An aspartate in a loop of the target, with other acidic side chains nearby, gives this site its distinctive charged face, while leucines and prolines supply nonpolar surface alongside it. The target is a DUF2255 family protein from Actinomycetes, and the binder is a 114-residue nanobody. All structures and outcomes here come from computation, not experiment.

Target sequence: MEIATTAWTKDELDAFERVSEIRVAGARRDGSLRSWRIVWHAVVDGQLLVRSVNGPEAQWYVGVLRQLRGGVAWDGEERDVAFVLDDSLDDELDAAYVARYGNGAPTRRLNAEPARGTTLRVDAR

Starting nanobody: QVQLVESGGGLVQAEGSLRLSCLVSGDAFIGYNLGWYRQAPGKQREFVARIYLLGIIKYADSVRGRFTISKDNSKKTLYLQMGSLQPEDTAVYYCRLRSYGDYWGQGTQVTVSS

Predicted starting complex, target first:
């Protein structure tokens, strides 16, 4: 089983750097999207990464895990995506969250367990 | 309060099998992010296998097809079934739980003789 993905374009990555937040949604089995949820994100090495600030039992995160597919939305744009459980850039993501959002309570929560264990790479489809 | 205790390590001949267990005590066994890691002599600790919420599983490429991770929530136990063992699988194997904290077991030695 393979999910065909493509690289984010330079314009898309630039947009992710400019916007303060994005929305994500997991897909249902029939391909329809679940509810959109605002998340904090960062781009690291050309890859879009997110965490669940409320941990792995948050409804949106559980919804994503069911199919590991869904959508991302930003600035009126929307893209189908695959979600990949990937912790290989966690240290870099910790730093990127601080750089984007400062090191206040929400960022510290993102960079601590259990949120830190929820890292997803978001691949364009 | 959270303790992870590995067992099942030992000496086994190449192509043999071994089953590791990791008992999680305390309130933390909720199945967030449970995994096995290993450290061979002179090397850095490396990922082996991980099980996430909803039973999603990842394996390191070096063990895919040979090792099977599973868990039993009622026994609060994580397992690693290791088959087709080779000398390069020789390492101390560690259980790791990521929940409200990041917890590691003390490790169990697996030695695969040629």
């Amino acid at each position: 089983m393979e999910i065909a993905t493509t690289a984010w374009t330079k314009d898309e990555l630039d947009a992710f750097e400019r916007v303060s937040e994005i929305r994500v949604a997991g897909a249902r089995r029939d391909g329809s999207l679940r509810s959109w949820r605002i998340v904090w994100h960062a781009v690291v090495d050309g890859q879009l990464l997110v965490r669940s600030v409320n941990g792995p039992e948050a409804q949106w995160y559980v919804g994503v895990l069911r199919q590991l597919r869904g959508g991302v939305a930003w600035d009126g744009e929307e893209r189908d995506v695959a979600f990949v459980l990937d912790d290989s850039l966690d240290d870099e993501l910790d730093a990127a969250y601080v750089a984007r959002y400062g090191n206040g309570a929400p960022t510290r929560r993102l960079n601590a367990e259990p949120a830190r264990g929820t890292t997803l790479r978001v691949d364009a489809r | 309060q959270v303790q992870l205790v590995e067992s099942g390590g030992g000496l086994v001949q190449a192509e043999g099998s071994l089953r590791l267990s990791c008992l999680v005590s305390g309130d933390a066994f909720i199945g967030y992010n449970l995994g096995w890691y290993r450290q061979a002599p002179g090397k850095q600790r490396e990922f082996v296998a991980r099980i996430y919420l909803l039973g999603i599983i990842k394996y390191a490429d070096s063990v895919r097809g040979r090792f099977t991770i599973s868990k039993d929530n009622s026994k609060k136990t994580l397992y690693l079934q290791m088959g087709s063992l080779q000398p390069e699988d020789t390492a101390v194997y560690y259980c790791r739980l990521r929940s409200y904290g990041d917890y590691w077991g003390q490790g169990t030695q697996v030695t695969v003789s040629s």

Numbering is sequential along each chain, not an antibody scheme. At the start, the binder's CDR1 rests on target P56 and E57, CDR2 covers L65, R66 and L85 and pairs with that aspartate, D87, and CDR3 meets E113 and P114. Every change is to the binder, and each candidate is compared with the parent sequence, the best design so far.

The first candidate changes N to Y at position 33, in CDR1, and scores far below the parent sequence. N33 only grazes target G117, yet with tyrosine the model finds no reliable binding arrangement. There may be too little room for a ring.

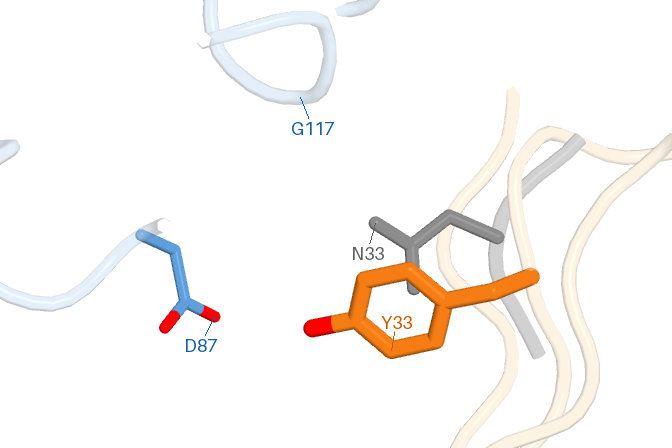
N to Y at position 33 near target D87 and G117, with the old side chain gray, the new one orange and target residues blue. The close-ups each come from a single predicted structure, whose polar contacts are dashed; some don't hold up in repeat predictions, and the text doesn't count them.

Changing L to I at position 54, in CDR2, is predicted to make the nanobody bind far more weakly. L54 lies against target L65 and R66, whereas the isoleucine version has no dependable placement. The two residues are isomers, so branching next to the backbone is the likely problem.

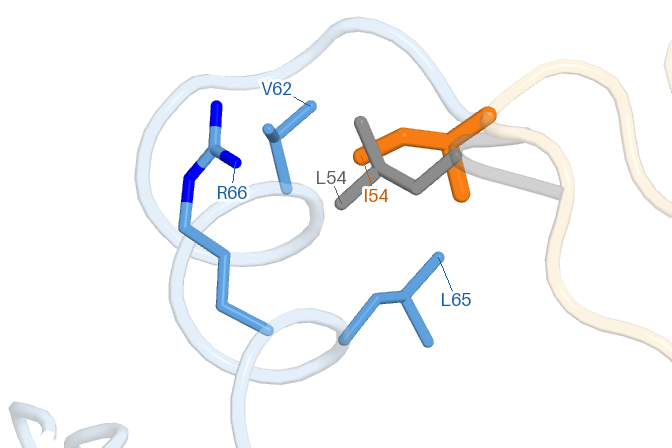
L to I at position 54, with target V62, L65 and R66.

A candidate combining L to F at position 53, L to I at position 54 and R to Y at position 98 is far inferior by the score. It gives up the leucine that touches target P56 and L65, and a CDR3 salt bridge to target E113. No convincing complex emerges. Since I54 is damaging alone, this says little about F53.

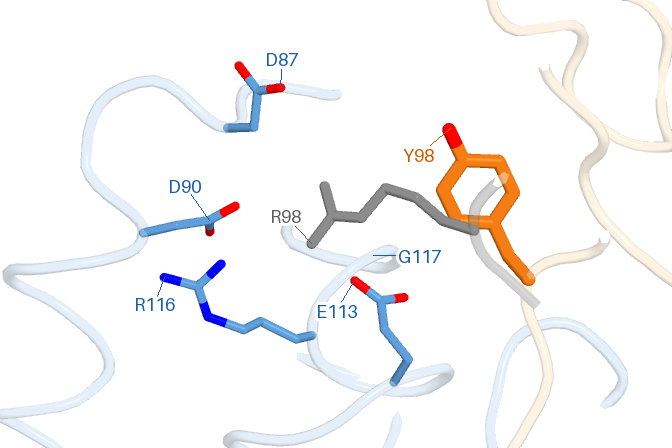
R to Y at position 98, with target D87, D90, E113, R116 and G117.

Next come R to Y at position 50, Y to I at position 52 and I to M at position 56, all in CDR2, which greatly underperform in silico. In the parent sequence, R50 forms a salt bridge with target D87, Y52 leans on L85, and I56 touches L65 and L85. The candidate cannot be docked with confidence. Losing the charge pair is a plausible cause, but the changes are not separated.

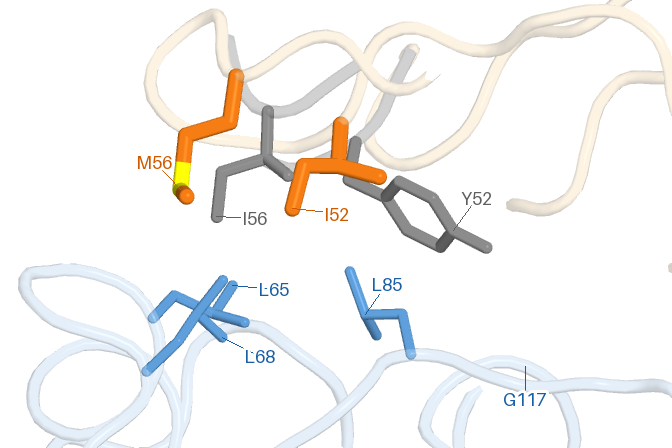
I to M at position 56 and Y to I at position 52, with target L65, L68, L85 and G117.

With S to T at position 99, in CDR3, the candidate scores about level with the parent sequence. Either residue only brushes target E113 and P114. Elsewhere, binder Y37 gains a hydrogen bond to target D87 and R98 a salt bridge to D90, while binder R96 approaches the like-charged target R116. Serine stays.

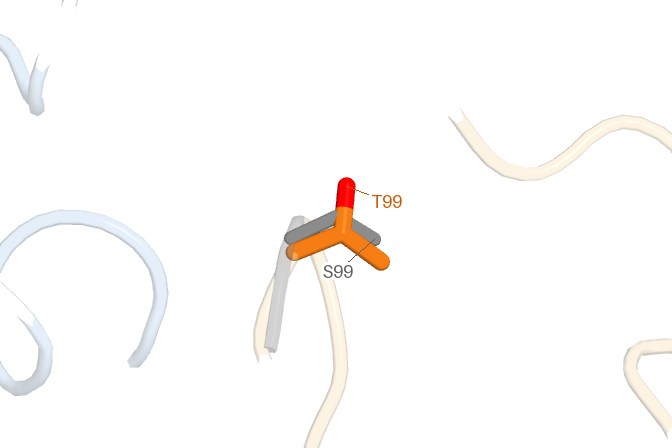
S to T at position 99, with no target residue near enough to draw.

On its own, R to Y at position 98 scores far below the parent sequence. The arginine pairs with target E113, despite having target R116 nearby, and the tyrosine version finds no settled position. A neutral ring probably cannot replace that attraction.

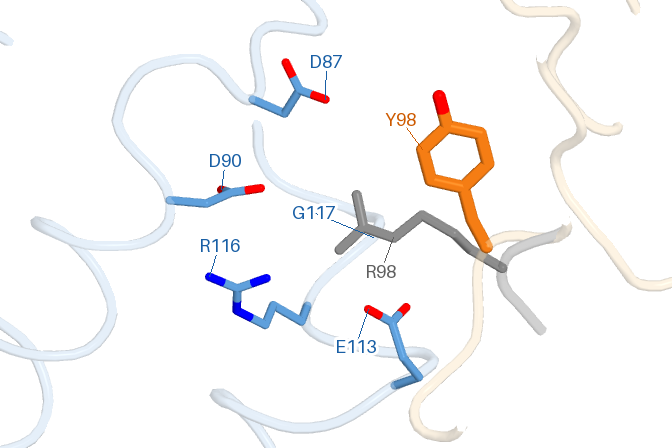
R to Y at position 98, laid onto the earlier design's pose, with target D87, D90, E113, R116 and G117.

The candidate with Y to W at position 32, in CDR1, and K to T at position 58, in CDR2, is predicted to bind far more tightly. Y32 touches target P56 and E57, while the larger indole spans P56, P114, G117 and T118. T58 loses the lysine's hydrogen bond to the target L85 backbone, and binder I56 also leaves L85. New hydrogen bonds link binder N33, Y37 and Y52 to the target's G117 backbone, D87 and Y61, respectively. Broader coverage may explain the gain, though neither change is tested alone. This becomes the parent sequence.

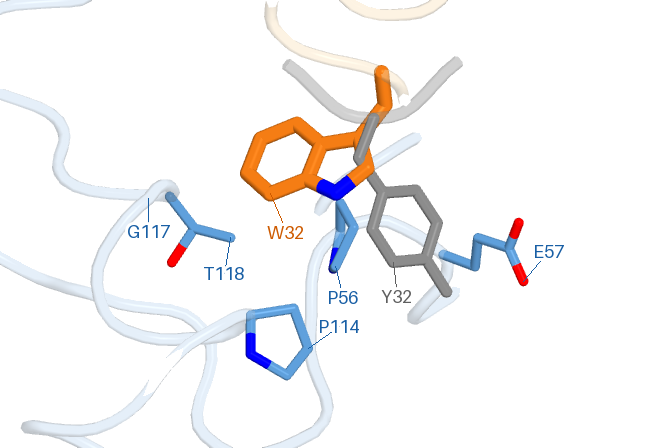
Y to W at position 32, with target P56, E57, P114, G117 and T118.

Making R to V at position 50, G to Y at position 101 and D to Y at position 102 gives a far inferior candidate by the score. The salt bridge to target D87 goes, and rings replace two small CDR3 residues beside target E113. Removing D102's like charge might be expected to help, but no credible complex forms, perhaps because of crowding or the missing arginine.

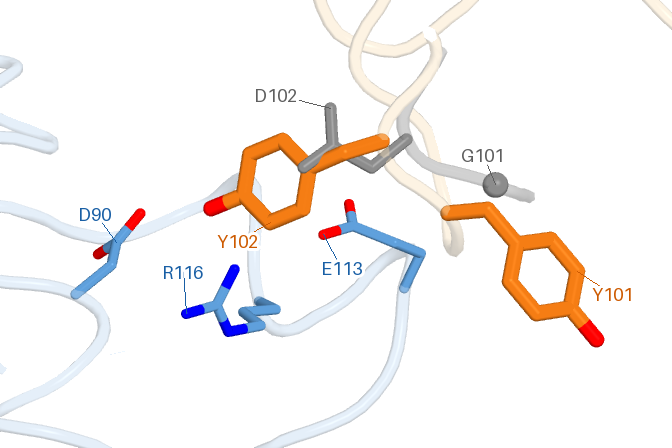
D to Y at position 102 and G to Y at position 101, laid onto the earlier design's pose, with target D90, E113 and R116.

With R to N at position 98, the nanobody is predicted to bind far more weakly. In this parent sequence, R98 forms salt bridges with target D87, D90 and E113, hydrogen-bonds to the R116 backbone and lies against G117. Asparagine, short and neutral, leaves the docking uncertain.

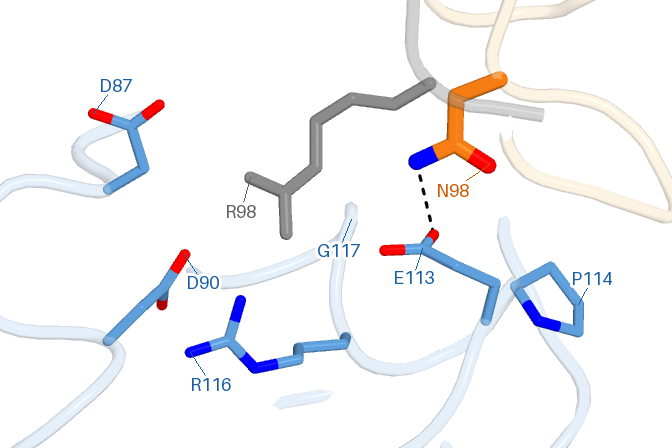
R to N at position 98, with target D87, D90, E113, P114, R116 and G117.

R to T at position 98 greatly underperforms in silico, again without a trustworthy placement. A hydroxyl seems no substitute for a positive charge among the target's carboxylates.

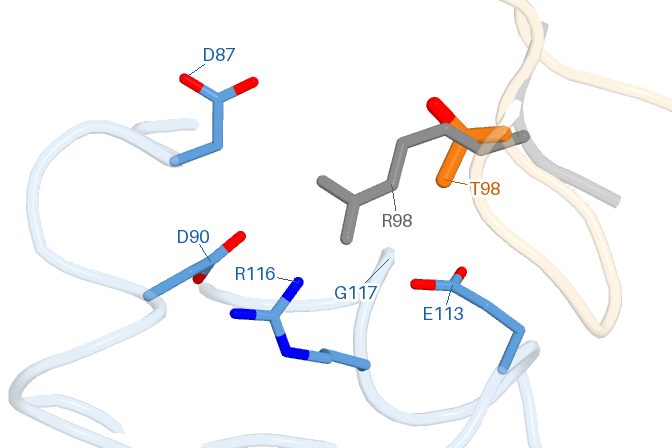
R to T at position 98, laid onto the earlier design's pose, with target D87, D90, E113, R116 and G117.

Pairing R to Q at position 98 with G to R at position 101 scores far below the parent sequence. G101 only skims target E113, and the candidate has no well-defined complex. The loop keeps its net charge, which suggests that where the arginine sits matters, although bulk at 101 could also hurt.

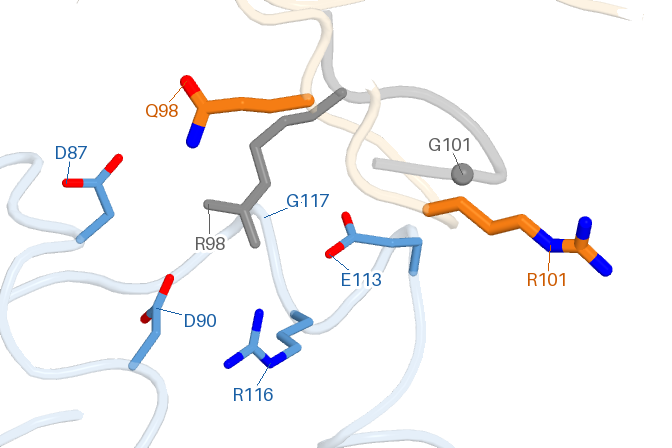
R to Q at position 98 and G to R at position 101, laid onto the earlier design's pose, with target D87, D90, E113, R116 and G117.

The change of Y to W at position 52 is far inferior by the score. Tryptophan keeps the contacts with target Y61, L65 and L85 and adds P56, but loses tyrosine's hydrogen bonds to Y61 and the G117 backbone. Binder W32 also leaves target G117 and T118, and N33 loses its bond to G117. The bigger ring appears to disturb its neighbours.

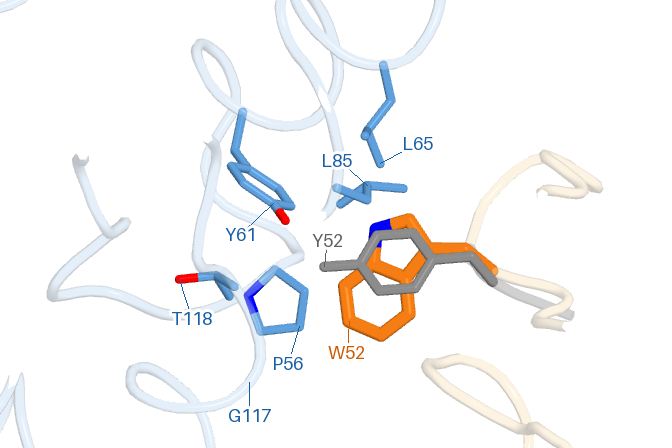
Y to W at position 52, with target P56, Y61, L65, L85, G117 and T118.

A candidate carrying W to H at position 32, R to M at position 98 and G to W at position 101 is predicted to bind far more weakly. It shrinks the ring over target P56 and P114, removes the charge facing the acidic cluster and adds bulk near E113. The model cannot place it reliably. Losing R98 could suffice as an explanation.

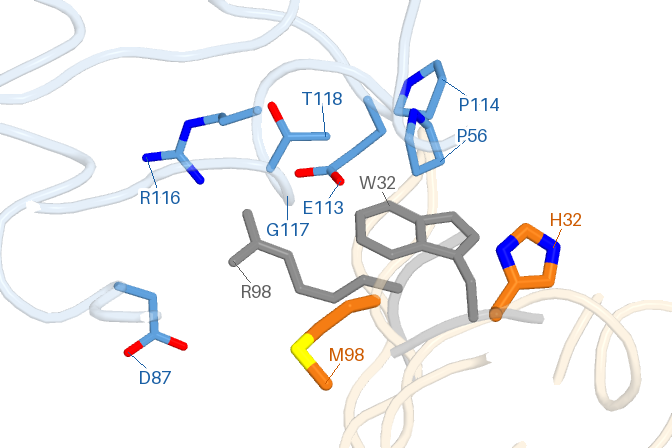
R to M at position 98 and W to H at position 32, laid onto the earlier design's pose, with target P56, D87, E113, P114, R116, G117 and T118.

G to D at position 55, in CDR2, outperforms the parent sequence in silico and is carried forward. Neither residue makes lasting contact with the target. Binder W32 now touches and hydrogen-bonds to target E57 while leaving G117 and T118, and N33 loses its bond to G117. An effect on loop shape is possible, but the contacts do not settle the cause.

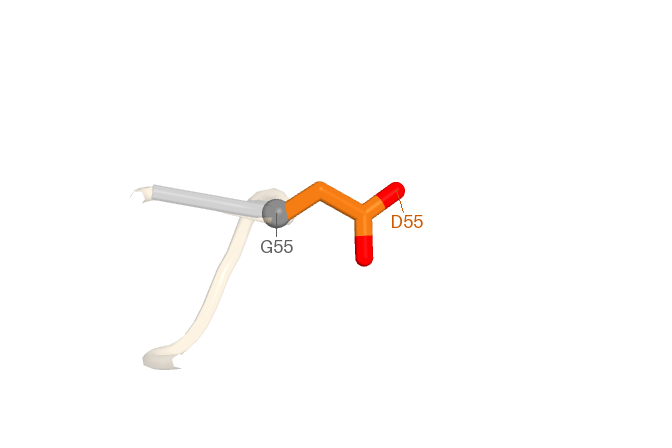
G to D at position 55, with no target residue near enough to draw.

Together, L to P at position 53 and I to V at position 56 score below the parent sequence. Both positions still touch target L65, but proline loses the leucine's contact with P56. Binder W32 and Y52 lose their hydrogen bonds to target E57 and Y61, although N33 regains G117 and there are new contacts with target L85 and P114. Proline may constrain CDR2 awkwardly.

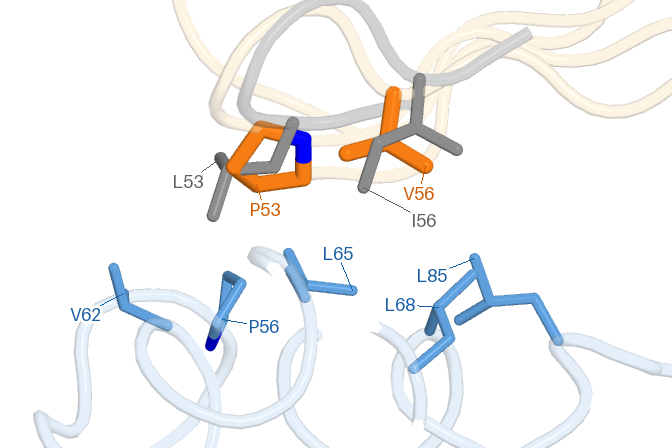
L to P at position 53 and I to V at position 56, with target P56, V62, L65, L68 and L85.

S to E at position 99 is inferior by the score. The side chain remains at the fringe of target E113 and P114. Binder Y100 gains contact with P114, but W32 loses E57. Added negative charge near E113 may be unwelcome, though no direct repulsion is evident.

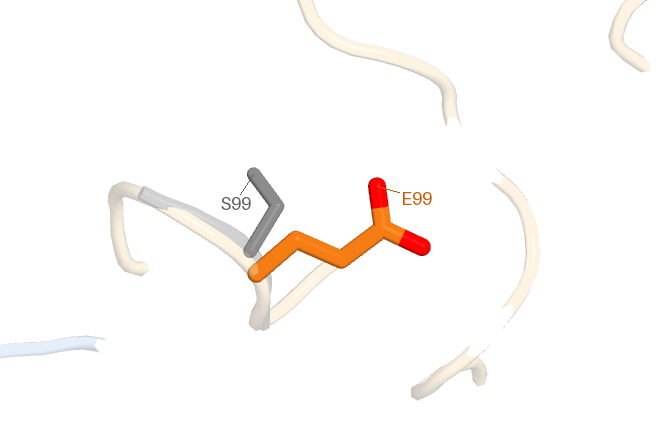
S to E at position 99, with no target residue near enough to draw.

The candidate with W to Y at position 32, I to V at position 56 and T to K at position 58 is predicted to bind more tightly, and becomes the parent sequence. Y32 keeps the tryptophan's contacts with target P56, E57 and P114, including the hydrogen bond to E57. V56 still touches target L65, and K58 restores the bond to the L85 backbone. Binder N33 bonds to G117 again, R50 settles against D87 and L53 reaches E57, while Y52 leaves target Y61 and L65. The lysine may help, but no single change can take the credit.

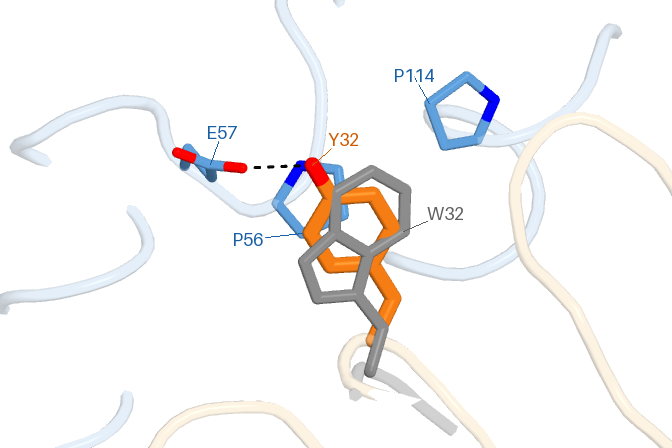
W to Y at position 32, with target P56, E57 and P114.

F to S at position 29, L to M at position 34 and L to I at position 53 score about the same as the parent sequence. The two CDR1 positions have no persistent target contact before or after. I53 keeps target E57 and trades P56 for Y61. These changes are not kept.

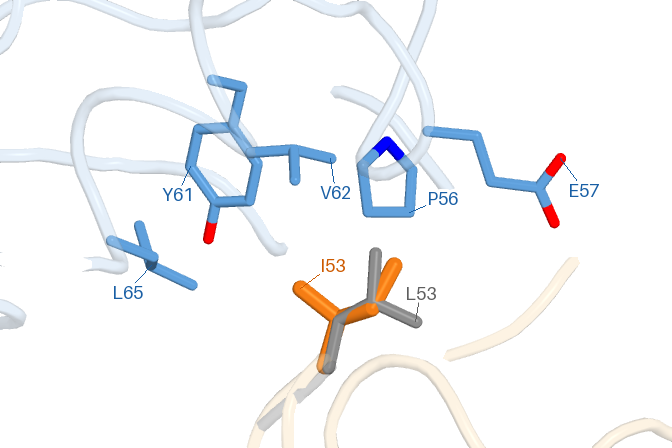
L to I at position 53, with target P56, E57, Y61, V62 and L65.

The best design overall is the candidate that restores Y32 and K58. It differs from the start only by G to D at position 55 and I to V at position 56, yet is predicted to bind far more tightly, with a confidently modelled interface.

Final nanobody: QVQLVESGGGLVQAEGSLRLSCLVSGDAFIGYNLGWYRQAPGKQREFVARIYLLDVIKYADSVRGRFTISKDNSKKTLYLQMGSLQPEDTAVYYCRLRSYGDYWGQGTQVTVSS

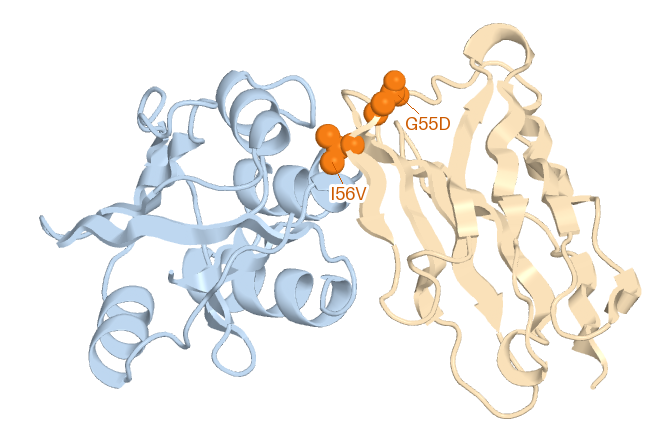
The whole final complex, with the target pale blue, the binder pale orange and side chains that differ from the start as orange spheres.

The predictions favor positive charge aimed at this target's acidic cluster. Binder R98 is the clearest requirement, bridging target D87, D90 and E113, while R50, R96 and framework Y37 also engage D87. They favor an aromatic residue at binder position 32 over target P56 and P114, where both tyrosine and tryptophan serve. Along CDR2, they favor Y52 against target L85, aliphatic side chains at 53 and 56, leucine at 54 against target R66, and aspartate over glycine at 55. The best design also bonds to the target backbone through N33 and K58. The predictions disfavor neutral replacements for R98, tyrosine at 33, tryptophan at 52, isoleucine at 54 and glutamate at 99. Proline at 53, bulk at 101 and loss of R50 are also suspect, though each is seen only alongside other changes.